# A nanobody against an AraC/XylS-type helix-turn-helix protein

The starting design is a 116-residue nanobody set against an HTH araC/xylS-type domain-containing protein from Bacteroidota. Every structure and binding effect here comes from computation, not measurement. Residues are numbered sequentially along each chain, not by an antibody scheme.

Target: MAKQRFYHLDVPIEKTKLYDIPALEKAKQIIEKDPSEHFFISTLAEKVGLNEFKLKVGFRELFRTSPYQYLVQLRLQQAKSLLEDTDLTINEIADSVGFKSYNGFSTTFKKVYKISPTHYRKMA

Starting design: EVQLVESGGGLVQAGGSLGLSCSASGLTSGIRMMGWYRQAPGKQREFVARIMVGRPPKYADTVKGRFTISRDNAKNTVYLQMNSLKPEDTAVYYCSSLTKRIQLYWGQGTLVTVSS

Here is the predicted structure of the unmutated complex.
């Protein structure tokens, strides 16, 4: 019998089978290994041996976030470190961590950290 | 596993020259940037110079015209030629590298002392 994780104390996992949990953990690890890479949900699903439905639903049930939302969170954490530790421009940071544009990066960064990347760098 | 090894630091008189080098080994992905930072006692670390893939070299205003950064594409090595040195250039100089997977590495630093 597969070991149940502490993510859900006695909560039924309606659409996620216990034997799919290792694949969902692997999907999370793939995102964590290189958040700056372009990937699509279909590619991630293929790499871990799940269909997209199982991946999307299972990821949400286990980790309480979507794969994309988790990816964005990690990219912003990398960007925060680059703002603190380097002289790279905002555009160079956005490109390096995997955002398609610095406008999209700046908006998303401000939404999460409540100040612009430029302002954050001045205070750091 | 990744190692950045600086060399070339030392004591030099004001107006003199010194060349630094930094070799990167153990890389598992390509290099996006290599550069130099420095930290004087009691001060924050500051940018000196960098080379980023696909972009011209960049310099801090305080070193423009005196320092030249270059890279050996084949050896993953970056060089910093420092000319017209001033006592204000005295610092520990750190090599830095940013990989394509956004892994930031630092060398242990090499001391440059510029005496009057």
């Amino acid at each position: 019998m597969a070991k149940q994780r502490f993510y859900h104390l006695d909560v039924p996992i309606e659409k996620t089978k216990l034997y799919d949990i290792p694949a969902l953990e692997k999907a999370k690890q793939i995102i964590e290994k290189d958040p700056s890479e372009h990937f699509f949900i279909s590619t991630l699903a293929e790499k871990v041996g799940l269909n997209e439905f199982k991946l999307k639903v299972g990821f949400r049930e286990l980790f309480r976030t979507s794969p994309y939302q988790y990816l964005v969170q990690l990219r912003l954490q990398q960007a925060k470190s680059l703002l603190e530790d380097t002289d790279l421009t905002i555009n160079e940071i956005a490109d390096s961590v995997g955002f398609k544009s610095y406008n999209g990066f700046s908006t998303t960064f401000k939404k999460v950290y409540k100040i612009s990347p430029t302002h954050y760098r001045k205070m750091a | 596993e990744v190692q950045l090894v600086e060399s070339g630091g030392g004591l030099v008189q004001a107006g003199g020259s010194l060349g630094l080098s930094c070799s990167a080994s153990g890389l598992t992905s390509g290099i996006r940037m290599m550069g130099w930072y420095r930290q004087a006692p009691g001060k924050q670390r500051e940018f000196v110079a960098r080379i980023m893939v696909g972009r011209p070299p960049k310099y801090a205003d305080t070193v423009k015209g005196r320092f030249t950064i270059s890279r050996d594409n084949a050896k993953n090595t970056v060089y910093l030629q420092m000319n017209s040195l001033k006592p204000e250039d005295t610092a520990v100089y750190y090599c830095s590298s940013l990989t394509k997977r956004i892994q930031l590495y630092w060398g242990q630093g090499t001391l440059v002392t510029v005496s009057s």

The binder's CDR2 faces an acidic stretch of the target, with Arg50 salt-bridged to target Asp87 and Glu92. Binder framework residues Tyr37 and Phe47 also meet that aspartate. From CDR3, Leu98 and Ile102 rest on a largely hydrophobic helical patch around target Leu82, while Arg32 of CDR1 leans on target Ser96. This design is the current lead until another surpasses it.

## The acidic stretch and the helical patch

Problem: Binder Lys58 only grazes target Thr89. How would you describe the predicted impact on binding of glutamate in place of Lys58?

Solution: Strongly negative, most likely. No reliable pose emerges. The new negative charge is probably repelled by nearby target Asp87 and Glu92.

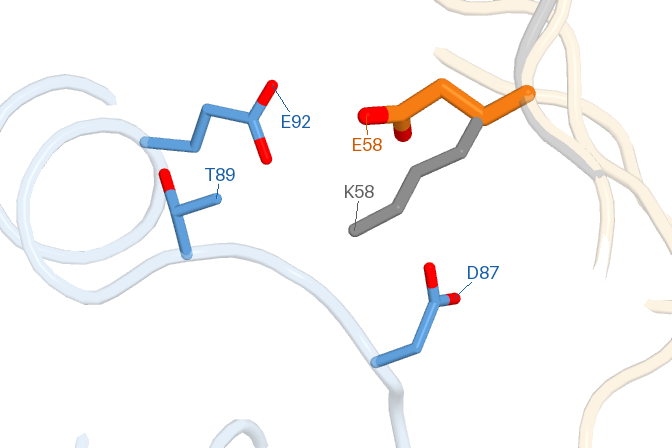
Glutamate in place of Lys58, overlaid on the earlier pose near target Asp87, Thr89 and Glu92, with the old side chain gray, the new orange and target residues blue. Here and below, any dashes link polar atoms that lie close in one sampled model; the text follows the consensus of the predictions, so the two can differ.

Problem: Binder Arg50 pairs with both those acids and touches target Leu88, while Arg55 lies against target Glu92. Compared with the current lead, do isoleucine in place of Arg50 and tyrosine in place of Arg55 improve predicted binding?

Solution: No, it declines sharply, leaving the pose uncertain. Isoleucine cannot hydrogen-bond to the acids, though either swap could be responsible.

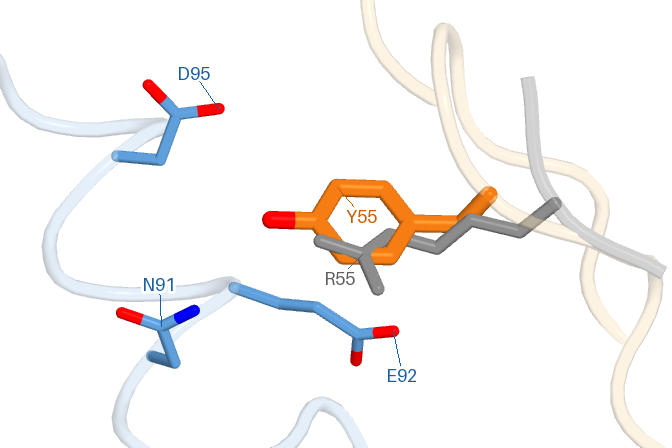
Tyrosine in place of Arg55, with target Asn91, Glu92 and Asp95.

Problem: Binder Leu98 rests on target Leu82. With histidine in place of Leu98, is the binder predicted to become less sticky?

Solution: Yes, much less, with no dependable placement. A polar ring presumably fits poorly where two leucines meet.

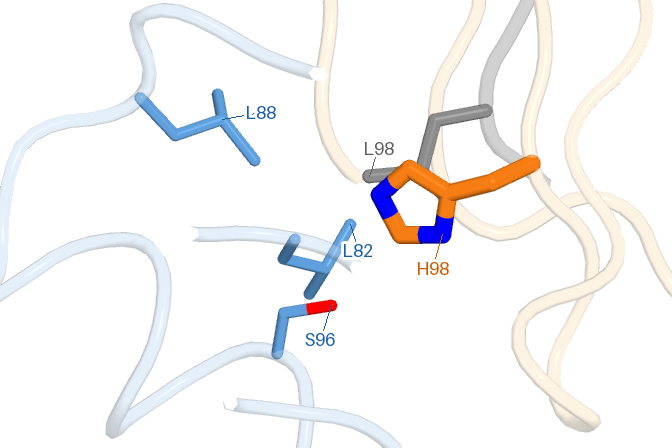
Histidine in place of Leu98, with target Leu82, Leu88 and Ser96.

Problem: Binder Arg50 bridges target Asp87 and Glu92. Does glutamate in place of Arg50 strengthen the modelled hold?

Solution: No, it gets far weaker, and the pose is unresolved. Setting an acid between two acids likely turns attraction into repulsion.

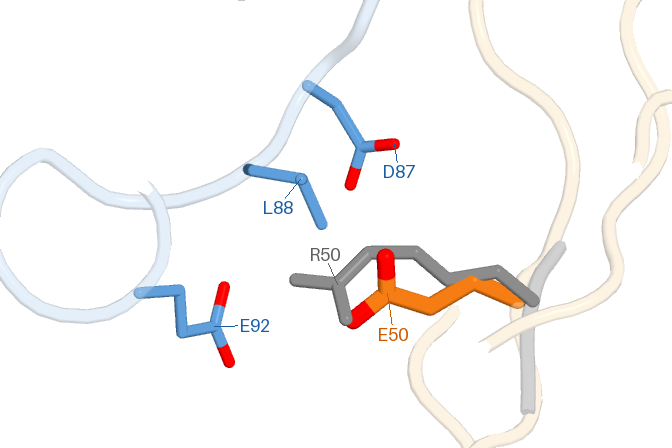
Glutamate in place of Arg50, overlaid on the earlier pose near target Asp87, Leu88 and Glu92.

Problem: Binder Ile102 nestles among target Gln78, Leu82, Ser96 and Val97. What impact would you expect from serine in place of Ile102?

Solution: A large negative one is predicted, without a trustworthy complex. Small, polar serine probably leaves this greasy hollow underfilled.

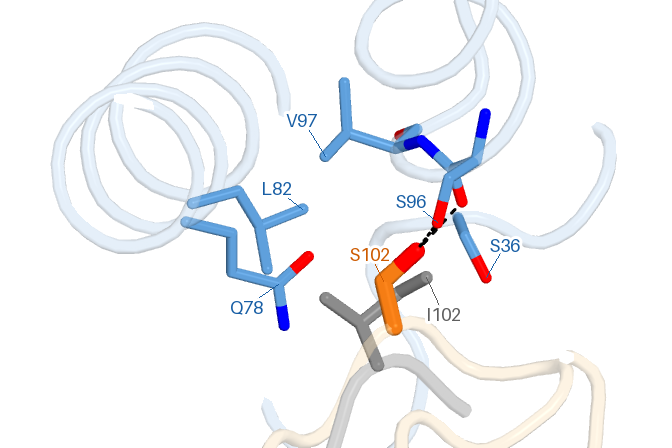
Serine in place of Ile102, with target Gln78, Leu82, Ser96 and Val97.

Problem: Binder Arg50 spans target Asp87, Leu88 and Glu92. Does asparagine in place of Arg50 improve on the current lead's predicted binding?

Solution: No, it falls steeply, and no clear pose forms. Asparagine can hydrogen-bond, but may be too short to cover Leu88 and reach Glu92.

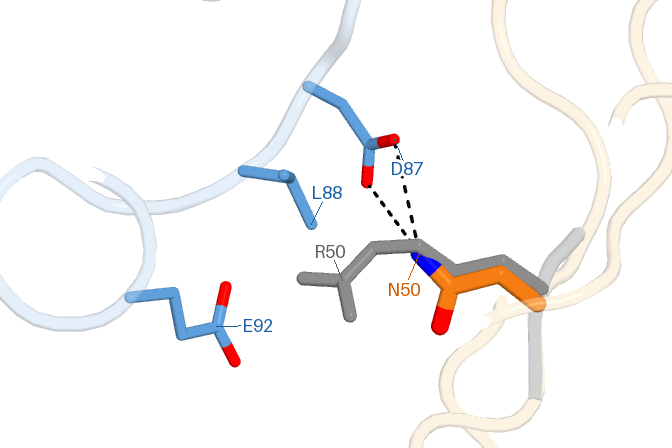
Asparagine in place of Arg50, with target Asp87, Leu88 and Glu92.

## The rim and the contacts beside it

Problem: Binder Arg55 touches target Glu92, and Arg101 rests on target Asp34, near the like charge of target Lys33. With threonine in place of Arg55 and alanine in place of Arg101, is the binder less sticky?

Solution: Yes, it is predicted to be less sticky, and its placement is doubtful. Both shorter side chains may give up contact, but their effects cannot be separated.

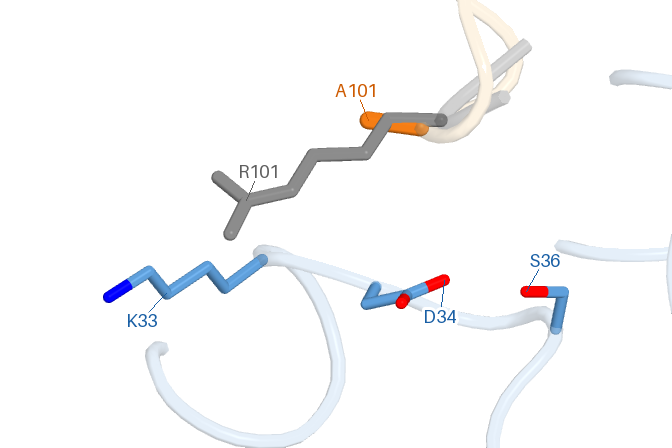
Alanine in place of Arg101, with target Lys33, Asp34 and Ser36.

Problem: Binder Leu98 meets target Leu82. Does phenylalanine in place of Leu98 strengthen the computed grip?

Solution: No, it weakens greatly, with no credible pose. Since histidine also fares badly, the site probably lacks room for a ring, even a hydrophobic one.

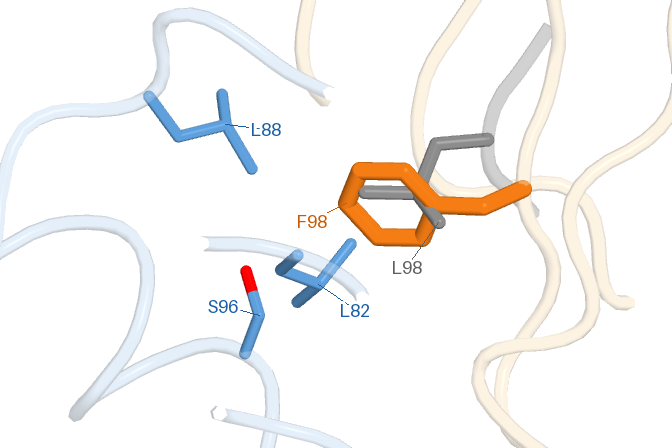
Phenylalanine in place of Leu98, with target Leu82, Leu88 and Ser96.

Problem: Binder Arg101 sits on target Asp34, close to target Lys33. How would you describe the predicted impact of asparagine in place of Arg101?

Solution: Negligible, most likely, so the current lead stays. Asparagine keeps the Asp34 contact and removes the like-charge pairing, suggesting that charge here matters little overall.

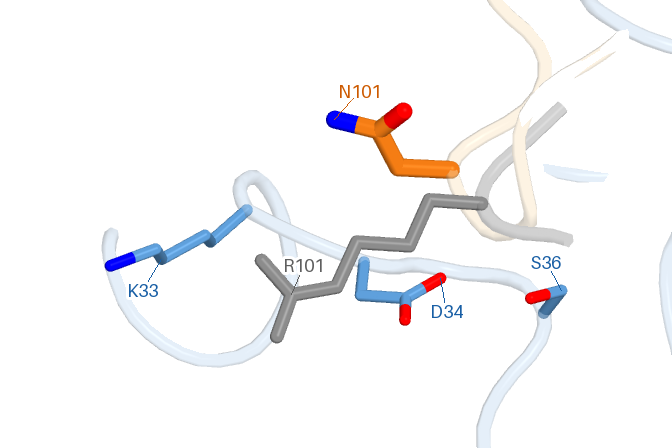
Asparagine in place of Arg101, with target Lys33, Asp34 and Ser36.

Problem: Binder Met52 covers target Leu88 and Glu92, and Arg55 also touches that glutamate. Do lysine in place of Met52 and lysine in place of Arg55 improve predicted binding?

Solution: No, it drops heavily, and the arrangement is uncertain. A charge against Leu88 may be costly, although the swap at 55 could share the blame.

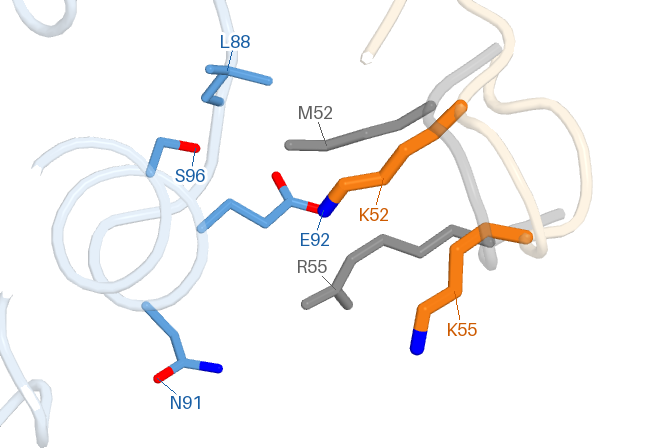
Lysines in place of Met52 and Arg55, overlaid on the earlier pose near target Leu88, Asn91 and Glu92.

Problem: Binder Arg32 leans on target Ser96, and Arg55 on target Glu92. With leucine in place of Arg32 and histidine in place of Arg55, does the binder become less sticky?

Solution: No, it is modelled as about equally sticky, and neither swap is kept. Both contacts survive, and His55 adds a hydrogen bond to target Asp95. Apparently neither arginine is indispensable in this setting.

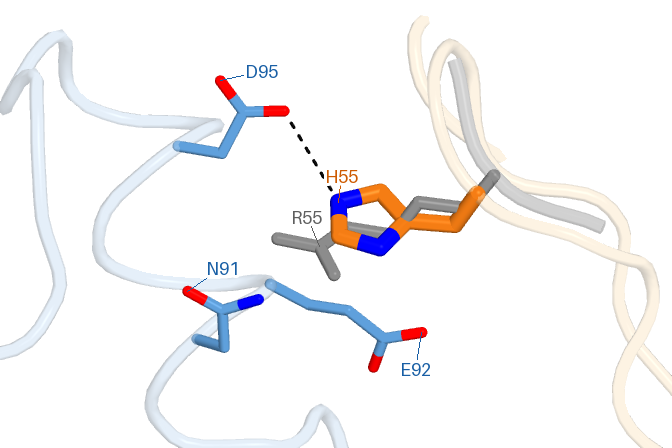
Histidine in place of Arg55 near target Asn91, Glu92 and Asp95, with the old binder overlaid on the new pose.

## The CDR2 face and the CDR3 tip

Problem: Binder Arg50 pairs with target Asp87 and Glu92, while Lys100 just brushes target Ser36. Do lysine in place of Arg50 and arginine in place of Lys100 strengthen the predicted hold?

Solution: No, it becomes much weaker, without a settled pose. Both charges are preserved, so shape or hydrogen-bond geometry probably matters at one site or both.

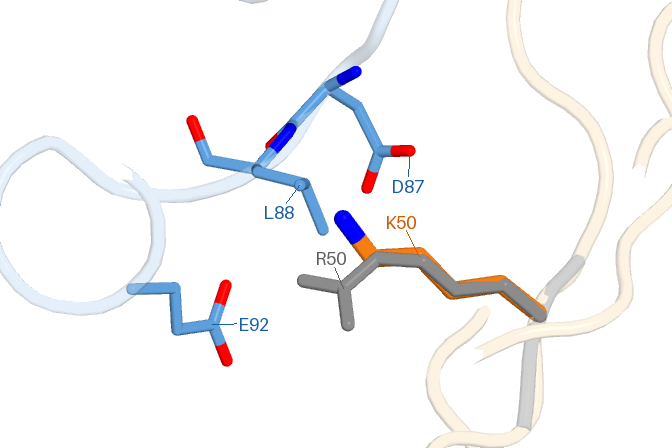
Lysine in place of Arg50, overlaid on the earlier pose near target Asp87, Leu88 and Glu92.

Problem: Binder Arg50 lies on target Leu88 between its two salt bridges. What is the predicted impact of tyrosine in place of Arg50?

Solution: Positive, most likely, and this design becomes the current lead. Tyr50 rests against target Asp87, Leu88 and Glu92 and hydrogen-bonds to Glu92. A flat ring with a polar tip seems to more than repay the lost salt bridges.

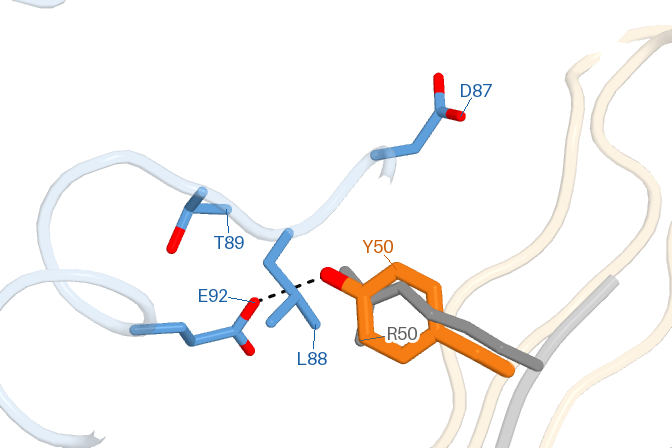
Tyrosine in place of Arg50, with target Asp87, Leu88, Thr89 and Glu92.

Problem: Binder Arg32 touches target Ser96, and Tyr50 covers target Asp87, Leu88 and Glu92. Compared with the current lead, do serine in place of Arg32 and glutamate in place of Tyr50 improve computed binding?

Solution: No, it declines severely, with no convincing pose. Glutamate at 50 was already damaging alone, so repulsion is the likely culprit. The serine's share is unknown.

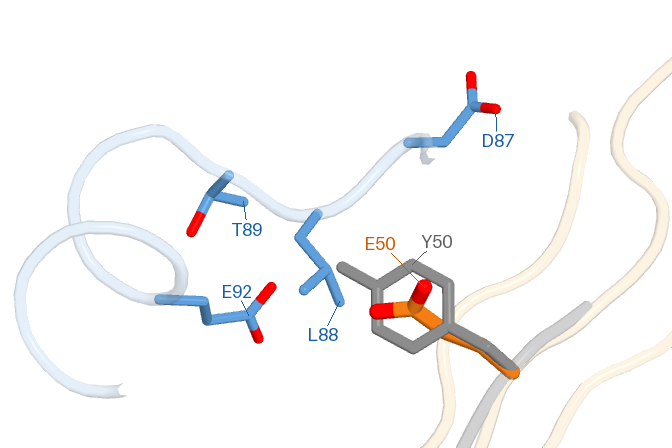
Glutamate in place of Tyr50, overlaid on the earlier pose near target Asp87, Leu88 and Glu92.

Problem: In the current lead, binder Arg101 touches target Lys33, and Ile102 meets target Gln78, Leu82 and Ser96. With proline in place of Arg101 and valine in place of Ile102, is the binder less sticky?

Solution: No, it is predicted to be stickier, and both swaps join Tyr50 in the current lead. Pro101 rests on target Asp34, and Val102 on target Gln78, Leu82 and Val97. Binder Lys100 gains salt bridges to target Asp34 and Glu37, and Arg32 hydrogen-bonds to the backbone of target Ser96, though binder Leu104 leaves target Asp85. The loop may sit more favorably, but neither swap can claim sole credit.

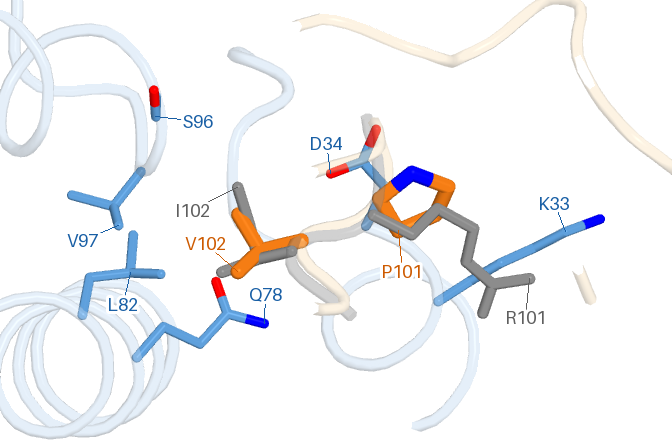
Proline in place of Arg101 and valine in place of Ile102, with target Lys33, Asp34, Gln78, Leu82 and Val97.

Problem: Binder Tyr50 hydrogen-bonds to target Glu92, and Arg55 now forms salt bridges with target Glu92 and Asp95. Do tryptophan in place of Tyr50 and valine in place of Arg55 strengthen the modelled hold?

Solution: No, it gets far weaker, and the pose is unreliable. Tryptophan is bulkier and lacks the hydroxyl, while valine cannot pair with acids. Either could explain the loss.

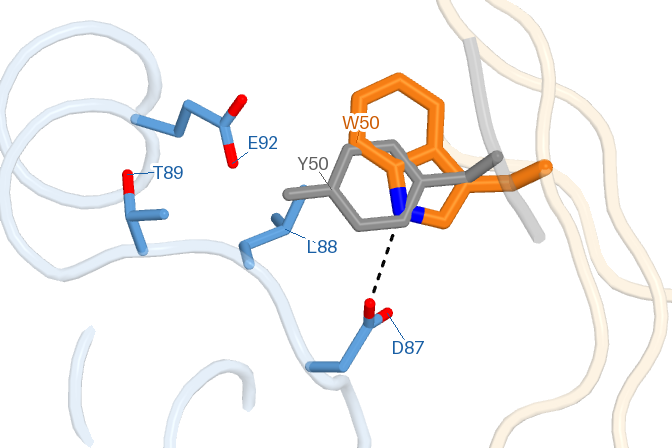
Tryptophan in place of Tyr50, with target Asp87, Leu88, Thr89 and Glu92.

## CDR3 and its neighbors

Problem: Binder Pro101 sits against target Asp34. How would you describe the predicted impact of alanine in place of Pro101?

Solution: Strongly negative, most likely. Alanine only skims target Lys33, Asp34 and Gln78. Binder Lys100 trades both salt bridges for a backbone hydrogen bond with target Ser36, and Arg32 loses its bond to target Ser96. Proline's rigidity probably helps position this loop.

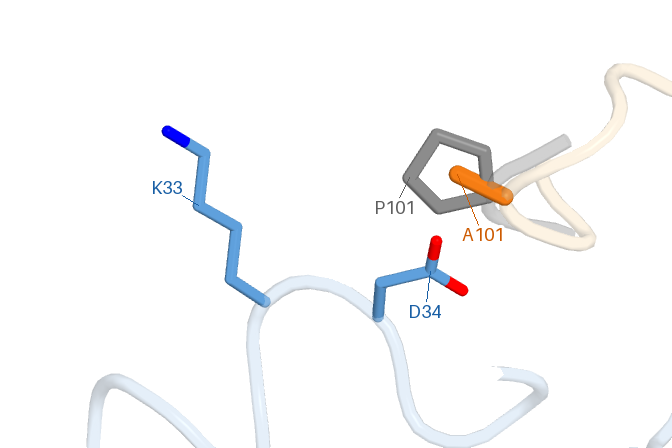
Alanine in place of Pro101, with target Lys33 and Asp34.

Problem: Binder Met52 covers target Leu88 and Glu92, and Leu98 meets target Leu82. Do isoleucine in place of Met52 and isoleucine in place of Leu98 improve on the current lead?

Solution: No, predicted binding declines. Both keep their partners, and Ile98 adds target Leu88. Binder Arg32 gains a hydrogen bond to target Ser36 and Leu104 regains target Asp85, but Val102 loses target Val97. These contacts do not clearly explain the decline.

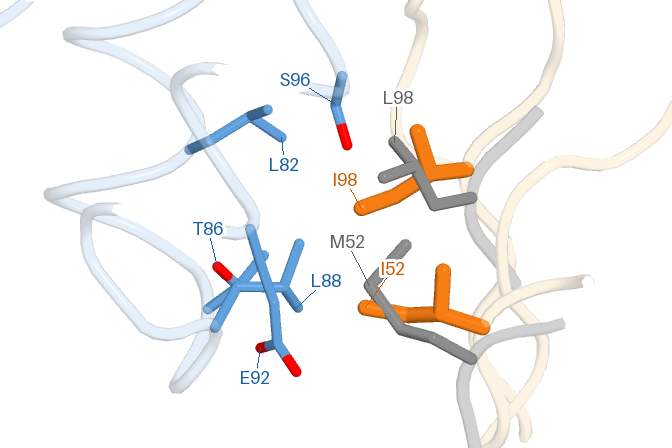
Isoleucines in place of Met52 and Leu98, with target Leu82, Leu88 and Glu92.

Problem: Binder Arg55 pairs with target Glu92 and Asp95, and Val102 touches target Gln78, Leu82 and Val97. With lysine in place of Arg55 and leucine in place of Val102, is the binder less sticky?

Solution: Yes, less sticky in the prediction. Lys55 hardly reaches Glu92, while Leu102 adds target Ser96. Binder Arg32 comes off that serine and hydrogen-bonds to target Ser36, and Lys100 loses both salt bridges. The lost charge pairs probably outweigh the added packing, whichever swap is responsible.

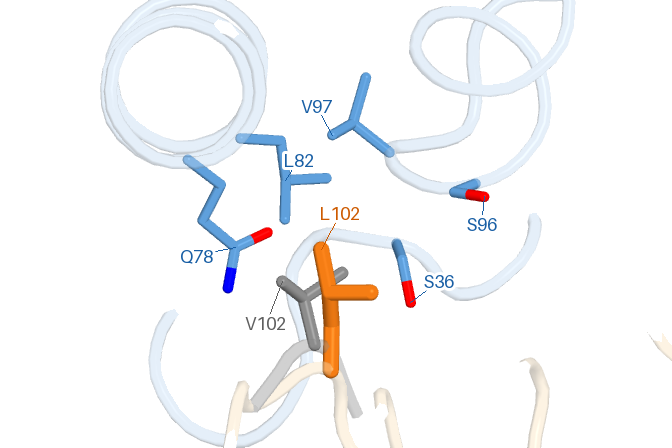
Leucine in place of Val102, with target Gln78, Leu82, Ser96 and Val97.

## What the target wants

The best design overall carries tyrosine in place of Arg50, proline in place of Arg101 and valine in place of Ile102. It is predicted to bind far better than the start, with a confidently modelled interface.

Final design: EVQLVESGGGLVQAGGSLGLSCSASGLTSGIRMMGWYRQAPGKQREFVAYIMVGRPPKYADTVKGRFTISRDNAKNTVYLQMNSLKPEDTAVYYCSSLTKPVQLYWGQGTLVTVSS

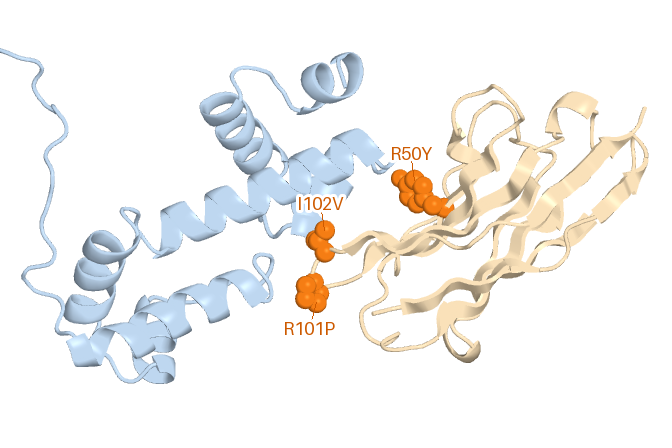
The whole final complex, with the target pale blue, the binder pale orange and the changed side chains as orange spheres.

Along the target's acidic stretch, the predictions favor tyrosine at binder position 50, covering Leu88 and hydrogen-bonding to Glu92. Beside it, they favor keeping binder Met52 on Leu88 and Arg55 within reach of Glu92 and Asp95, although neither position is tested alone. Binder Tyr37, Phe47 and Lys58 surround target Asp87.

On the patch around target Leu82, they favor modest aliphatic side chains: leucine at binder position 98 and valine at 102. At the rim, they favor binder Pro101, with Lys100 paired to target Asp34 and Glu37.

They disfavor acids at binder positions 50 and 58, asparagine at 50, rings at 98, serine at 102 and alanine at 101. Even swaps that preserve charge or hydrophobicity can lower predicted binding, so shape deserves as much care as chemistry.